# Side-chain replacements in a nanobody against ribosomal protein uL29

The target is uL29, a protein of the large ribosomal subunit, from Wolbachia sp. subsp. Drosophila simulans.

Target sequence: MDIADIESRSSQELHEILVNLRKEFVNLVFQKKLGQCNNISRFSLIRKSIARILTTLNKRRREEKNA

The binder is a nanobody (VHH) of 126 residues.

Starting sequence: QVQLVESGGGLVQPGGSLRLSCAASGSRFSVKGWGWYRQAPGKQRELVAHISILGSTDYADSVKGRFTISRDNAKNTVYLQMNSLKPEDTAVYYCNEADVFGTRISAAEVPPNPSWGQGTQVTVSS

Predicted starting complex, target first:
Amino acid sequence: MDIADIESRSSQELHEILVNLRKEFVNLVFQKKLGQCNNISRFSLIRKSIARILTTLNKRRREEKNA
Amino acid sequence: QVQLVESGGGLVQPGGSLRLSCAASGSRFSVKGWGWYRQAPGKQRELVAHISILGSTDYADSVKGRFTISRDNAKNTVYLQMNSLKPEDTAVYYCNEADVFGTRISAAEVPPNPSWGQGTQVTVSS
């Protein structure tokens, strides 16, 4: 997900996306251990998206605390 | 409540093509993965195609290379392009939310959402 997409979403939506991305990441780790995953770019896309979502949620939490 | 409306099914000859559509209302469509399921007479419903939140796709071995799942988040719609259809593809096709783990997509998958649409009948017969 790009930053513009993430910033357009509510924190509740971002939490739901985060739950679902973590499930997908765990699944890909198991596939890789079983020799069934050939798409390394899928790992990178998920990791980057999770990191961006967490950064945005932390930024929003800090802004609420300072308001 | 999620409402799911499948369409685009029909009667086709072997080797033919169909494009299915699924309109999902009342859901947070874009925050979920989606799948196409099918149920042949006397068989359990099975997940045959999955698309993730990020657009990554997975398929059951029986349809890989012939079926293509896609999504349009702006229209809350999931599509299934079915090419090179076989009599074994005859079933009622359903869409739903889908969580997918591993390459066992063809196993009996239960969606997180318990509600189903009416489905769309696909019949492949000479």

The site is largely helical, taking in the target's Q12 to Q31 and S41 to S49, along with loop residues M1, R9, Q36 and N39. Both chains are numbered sequentially, without an antibody scheme.

All structures, and all judgments of whether binding rises, falls or holds, are computed rather than measured. Each mutant is made from and compared with the parent, the best design so far. Replaced residues belong to the binder, and their contact partners to the target.

## R28I + V31R + F101L

In CDR1, R28 lies against Q12, E13 and E16, forming a salt bridge with E16, while V31 contacts E13, E16 and I17 and hydrogen-bonds to N20 through its backbone. F101, in CDR3, rests on K23 and N27. The mutant is expected to reduce affinity sharply. It has no reliable modelled pose, so a lost salt bridge and crowding at position 31 are only possible causes.

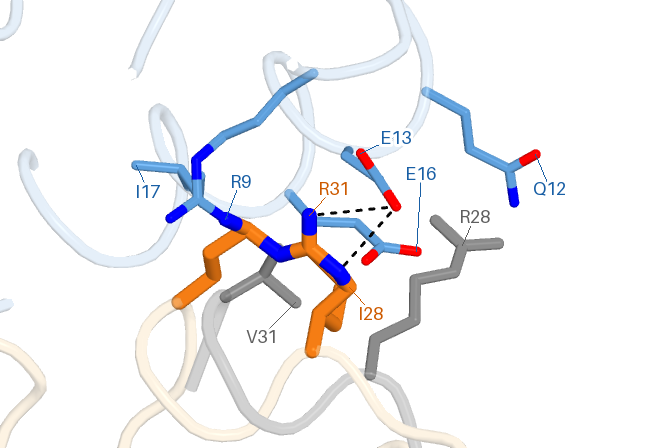
V31R and R28I near target R9, E13, E16 and I17, with old side chains gray, new ones orange and target residues blue. These views use one predicted model apiece and draw its polar contacts as dashes; the text follows the consensus of the predictions, so the two can differ.

## S56Y

S56, in CDR2, touches only R42. Tyrosine here is expected to enhance affinity. It keeps R42 and also reaches L45, so the ring probably covers nonpolar surface that serine leaves exposed. This mutant becomes the parent.

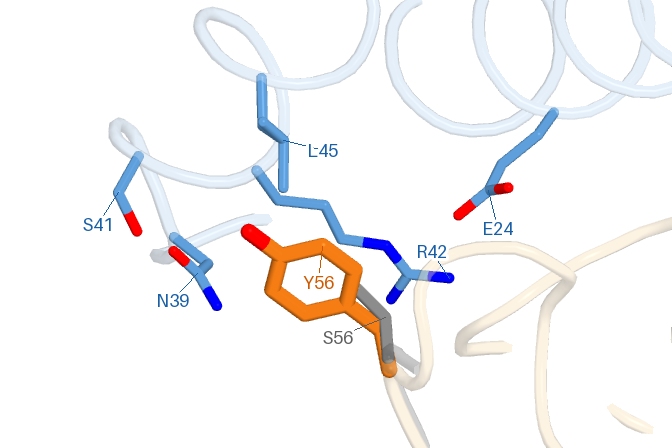
S56Y with target N39, R42 and L45.

## S30I + D99Y

S30 hydrogen-bonds to R9, and D99 forms a salt bridge with K23. Together the replacements are expected to reduce affinity. I30 merely leans on R9, Y99 grazes N20 and E24, and binder Y56 trades L45 for I46. New contacts elsewhere, including a backbone hydrogen bond from binder I53 to E24, apparently cannot offset two lost polar interactions.

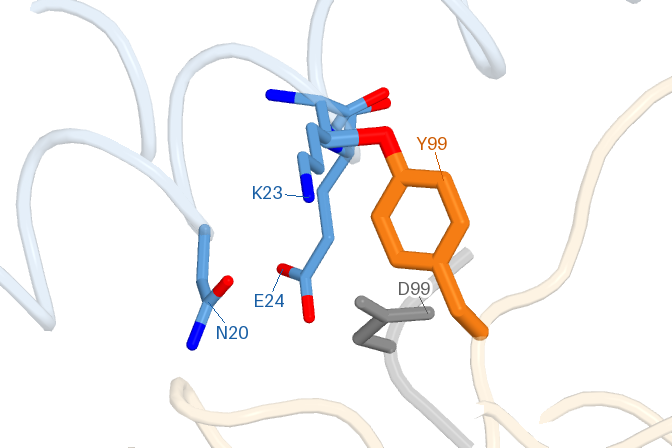
D99Y with target N20, K23 and E24.

## L54Y + Y56N

L54 sits in a hydrophobic patch made of M1, L21, L45 and I46, beside Y56 on R42 and L45. A large reduction in affinity is expected. No dependable pose emerges, but making both CDR2 side chains more polar plausibly spoils their fit to this patch.

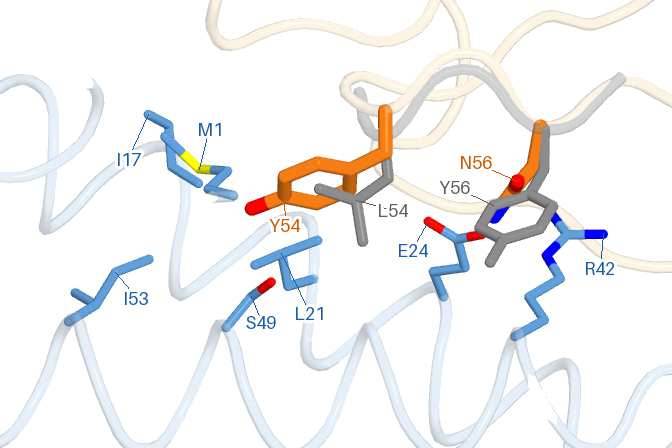
L54Y and Y56N laid onto the parent's pose, with target M1, L21, E24 and R42.

## K32R + L54Y

K32 only brushes N20, whereas L54 occupies the hydrophobic patch. This pair is expected to reduce affinity. R32 remains marginal, and Y54 hydrogen-bonds to E24 and R42 but leaves M1. Other hydrogen bonds appear, yet the binder loses I53 against N20, Y56 against L45 and the D99 bridge to K23. The larger ring may gain its bonds by displacing its neighbours.

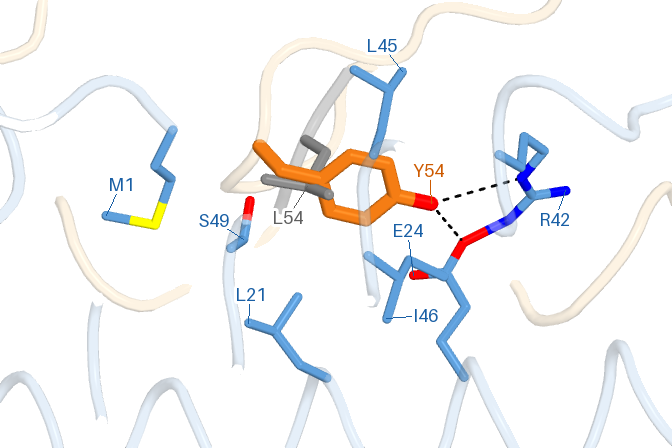
L54Y with target M1, L21, E24, R42, L45 and I46.

## V31T + V100P + F101G + I105A

V31 lies on E13, E16 and I17. In the parent's CDR3, V100 skims K23, F101 skims N27 and Q31, and I105 has no lasting contact. The combination is expected to enhance affinity and is carried forward.

T31 keeps valine's contacts and adds a hydrogen bond to E16, as suits a similarly shaped residue bearing a hydroxyl. P100 settles against N20, K23 and E24, and the backbones of P100 and G101 bond to N27 and Q31 respectively. A105 stays clear of the target. CDR3 seems to fit the helix more closely, though no single replacement can take the credit.

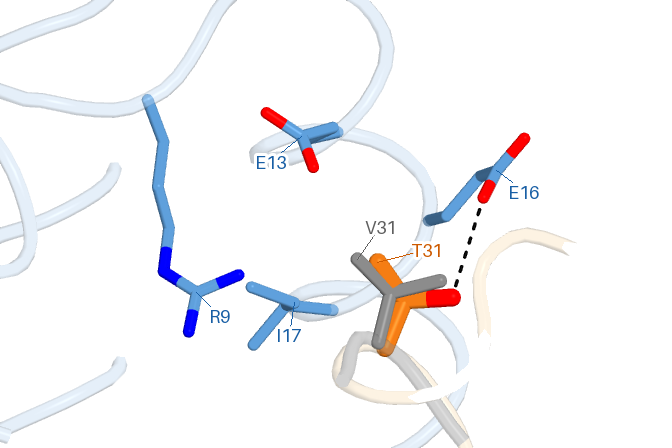
V31T with target R9, E13, E16 and I17.

## T31V + S52I + Y56F

T31 hydrogen-bonds to E16, S52 lightly touches E24 and R42, and Y56 covers R42 and L45. Removing all three hydroxyls is expected to reduce affinity greatly. V31 loses the E16 bond, I52 presses on E24, and F56 keeps tyrosine's contacts. Despite a new backbone bond from binder T57 to R42, leaving two acidic groups beside nonpolar side chains may be costly.

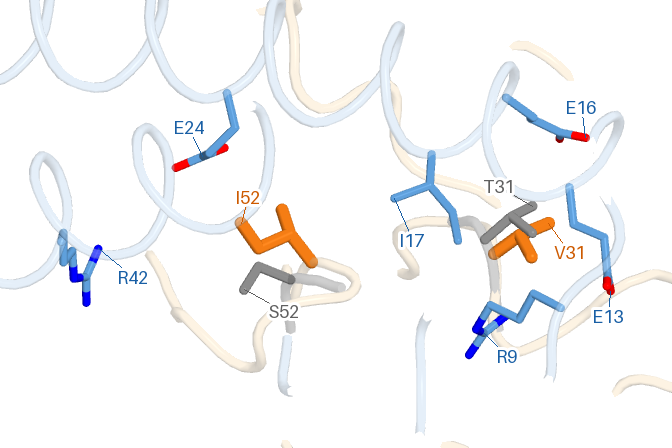
T31V and S52I with target E13, E16, E24 and R42.

## I53L + P100I + R104W

I53 contacts N20, P100 spans N20, K23 and E24, and R104 reaches Q36. Affinity is expected to fall. L53 shifts to I17 and L21, I100 retains only the backbone bond to N27, W104 finds no stable partner, and binder T31 slips off E13. Losing proline's close fit is one likely contributor.

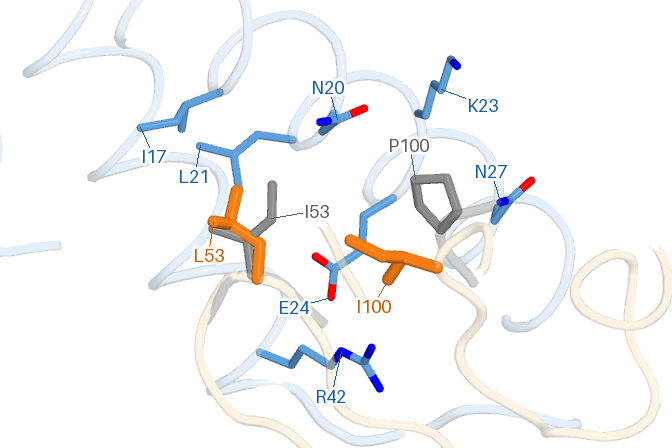
P100I and I53L with target I17, N20, L21, K23, E24 and N27.

## S106G

S106, in CDR3, makes no consistent contact with the target. Glycine is expected to leave affinity essentially unchanged. It makes no contact either, which suggests that this side chain matters little, and the parent is retained.

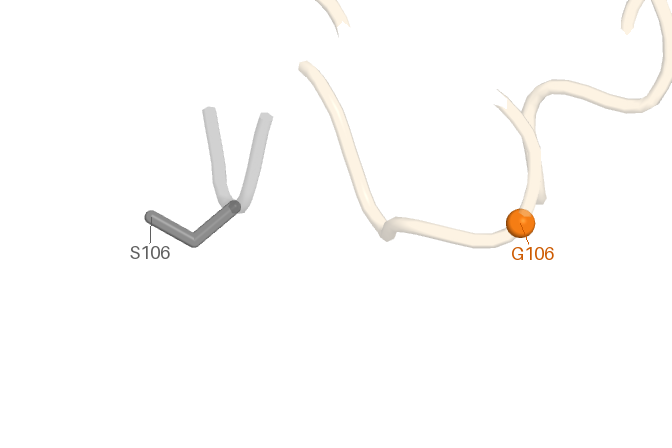
S106G with the old binder laid onto the new pose and no target residue near enough to draw.

## G33P + S106G

Neither G33, in CDR1, nor S106 steadily touches the target. The pair is expected to enhance affinity, and it defines the next parent. P33 just reaches N20, while G106 remains out of contact. Because S106G alone is neutral, proline is the probable source of the gain, perhaps by stiffening CDR1, since so faint a contact explains little.

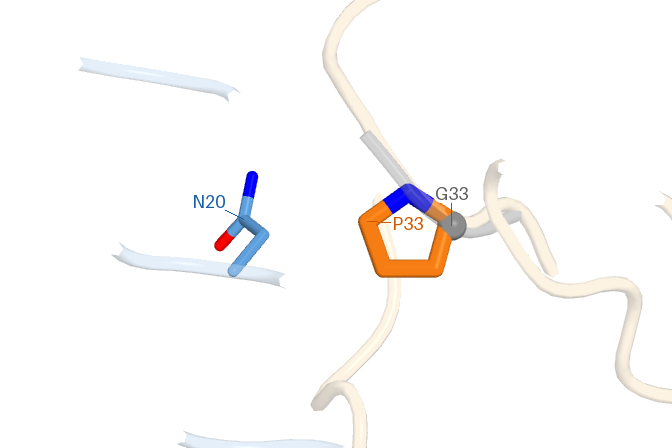
G33P with target N20.

## S52A + R104H

S52 lies at the fringe of E24 and R42, and R104 at the fringe of Q31 and Q36. The mutant is expected to reduce affinity. A52 keeps only a faint touch on E24 and H104 disengages, although nearby CDR2 residues gain contacts with L21, I46 and R42. These changes offer no clear explanation.

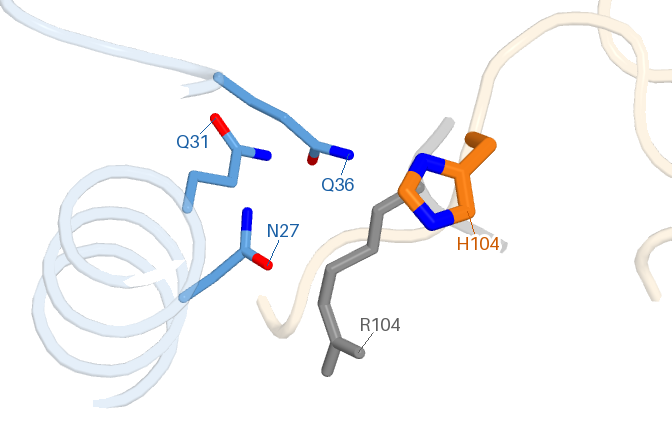
R104H with target N27, Q31 and Q36.

## S30I + K32S + Y56K

S30 bonds to R9, K32 grazes E16 and N20, and Y56 rests on R42 and L45. A steep drop in affinity is expected. The complex cannot be modelled with confidence, but isoleucine has no hydroxyl to offer R9, and lysine would bring positive charge toward R42.

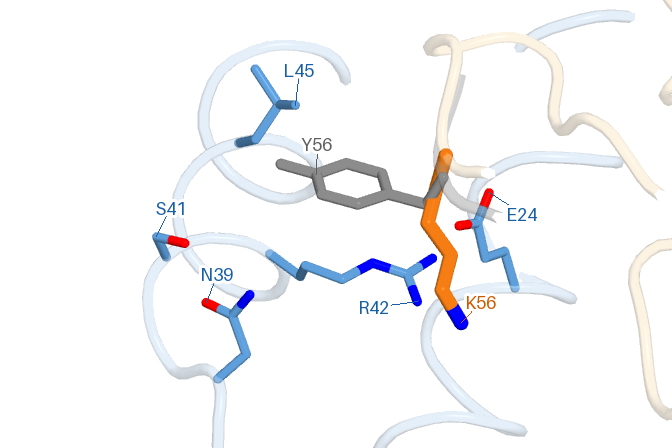
Y56K with target N39, R42 and L45.

## D99E + T103G + E109R

In the current parent, none of the CDR3 residues D99, T103 and E109 holds a steady target contact. Replacing them is expected to enhance affinity, and all three replacements are kept. E99 brushes N27, G103 and R109 stay unengaged, and binder P100 regains its backbone bond to N27. The benefit may come indirectly, through loop shape.

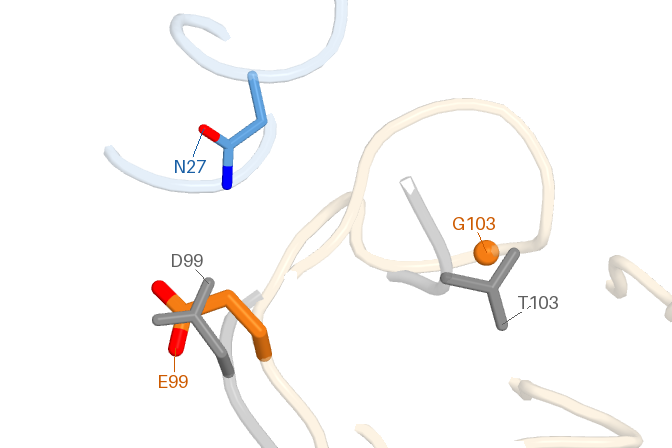
D99E and T103G with target N27.

## S30T + I53N + Y56M + A105G

S30 bonds to R9, I53 meets N20, Y56 covers R42 and L45, and A105 now touches Q31. This set is expected to reduce affinity substantially. T30 switches its bond to E13, N53 scarcely reaches I17 and N20, and G105 loses Q31. M56 adds I46, but the salt bridge between binder D58 and R42 breaks. These scattered losses seem to outweigh the extra contacts in CDR2.

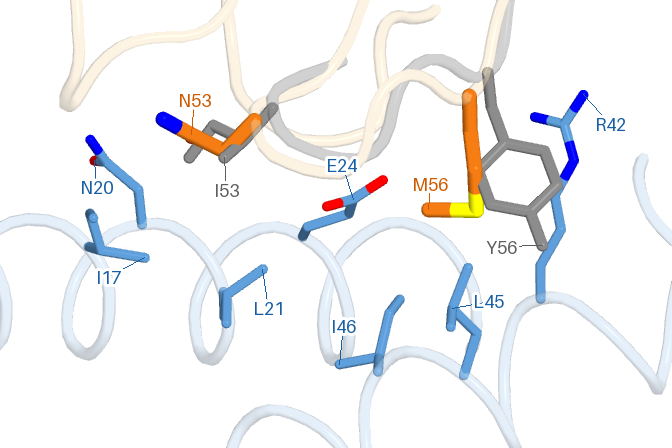
Y56M and I53N with target I17, N20, R42, L45 and I46.

## T31V + Y56R + G101R + A105Q

T31 bonds to E16, Y56 lies on R42 and L45, and both G101 and A105 engage Q31. Affinity is expected to be much reduced. V31 forfeits the E16 bond, R56 leaves L45 and sits close to the like-charged R42, R101 moves its backbone bond to N27, and Q105 loses contact. Repulsion and lost contacts probably outweigh a new bridge from binder E99 to K23.

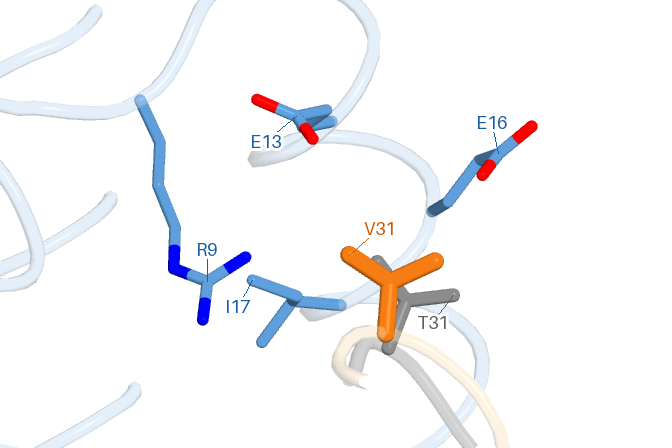
T31V with target R9, E13, E16 and I17.

## S30T + T31I

S30 and T31 hydrogen-bond to R9 and E16 respectively. Enlarging both is expected to reduce affinity markedly. T30 preserves the R9 bond, whereas I31 loses the E16 bond and contact with E13, and the binder's D58 bridge to R42 also disappears. The result again points to the hydroxyl at position 31, without isolating it.

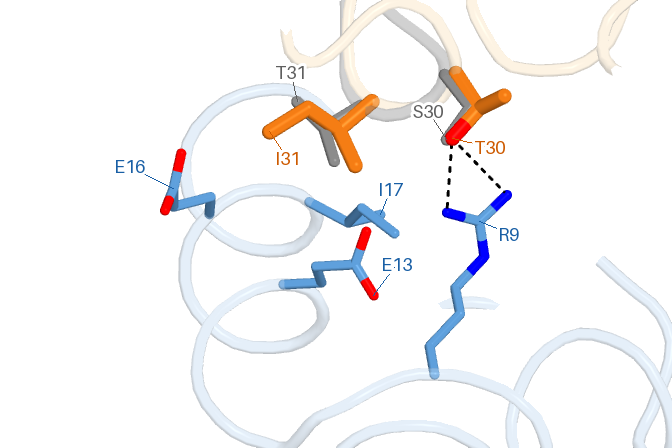
T31I and S30T with target R9, E13, E16 and I17.

## R28K + D58K + P100E

R28 contacts Q12 and pairs with E16, D58 pairs with R42, and P100 fits against N20, K23 and E24. The expected reduction in affinity is large. K28 keeps its salt bridge but loses Q12, and K58 abandons R42. E100 approaches the like-charged E24, and the backbone bonds to N27 and Q31 vanish. Mismatched charge at positions 58 and 100 is a likely cause.

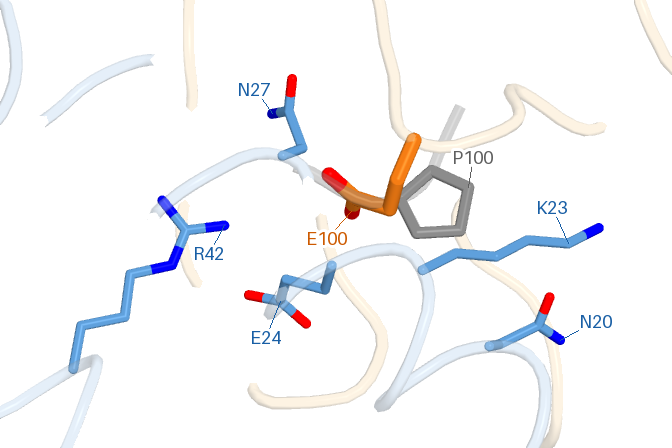
P100E with target N20, K23, E24 and N27.

## L54F + Y56S + D58Y

L54 fills the hydrophobic patch, Y56 covers R42 and L45, and D58 bridges to R42. The mutant is expected to reduce affinity severely. F54 exchanges I46 for S49, S56 gives up L45, and Y58 has no stable partner. Undoing the favorable S56Y probably contributes, along with the lost salt bridge.

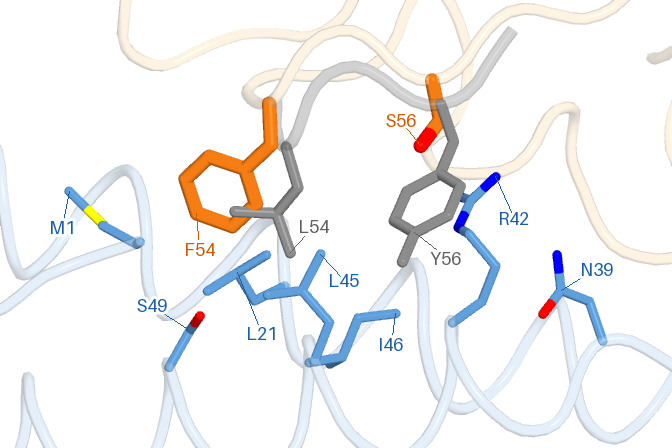
L54F and Y56S with target M1, L21, R42, L45, I46 and S49.

## The final design and what the target asks of a binder

The best design carries V31T + G33P + S56Y + D99E + V100P + F101G + T103G + I105A + S106G + E109R. Its interface is confidently modelled, and its predicted affinity is far higher than that of the starting design.

Final sequence: QVQLVESGGGLVQPGGSLRLSCAASGSRFSTKPWGWYRQAPGKQRELVAHISILGYTDYADSVKGRFTISRDNAKNTVYLQMNSLKPEDTAVYYCNEAEPGGGRAGAARVPPNPSWGQGTQVTVSS

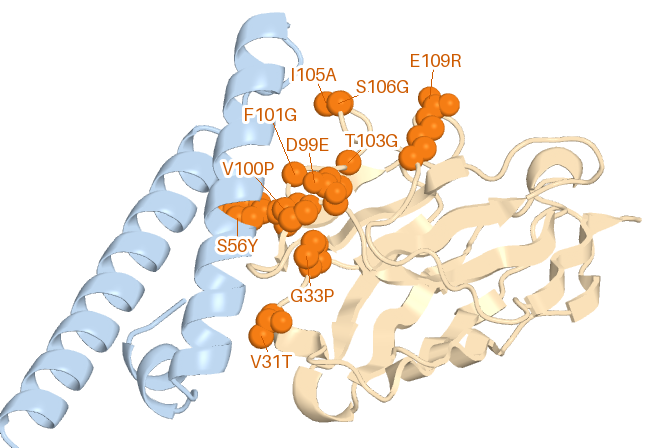
The final complex, with the target pale blue, the binder pale orange and side chains that differ from the start as orange spheres.

In CDR1, the predictions favor polar partners for the target's charges: R28 to pair with E16, S30 to bond to R9, and a small hydroxyl-bearing T31 that lies on I17 while bonding to E16. Proline at 33 appears to help indirectly.

In CDR2, they favor aliphatic I53 against N20, L54 in the patch of M1, L21, L45 and I46, tyrosine at 56 across R42 and L45, and acidic D58 opposite R42. In CDR3, they favor compact residues, with P100 against N20, K23 and E24, backbone bonds from P100 and G101 to N27 and Q31, and A105 beside Q31.

The predictions disfavor positive charge near target R42, negative charge near target E24, aromatic rings at binder position 54, and loss of the hydroxyls at 30 and 31. Most of these preferences are inferred from combined replacements, so the support is firmest for tyrosine at 56, followed by proline at 33.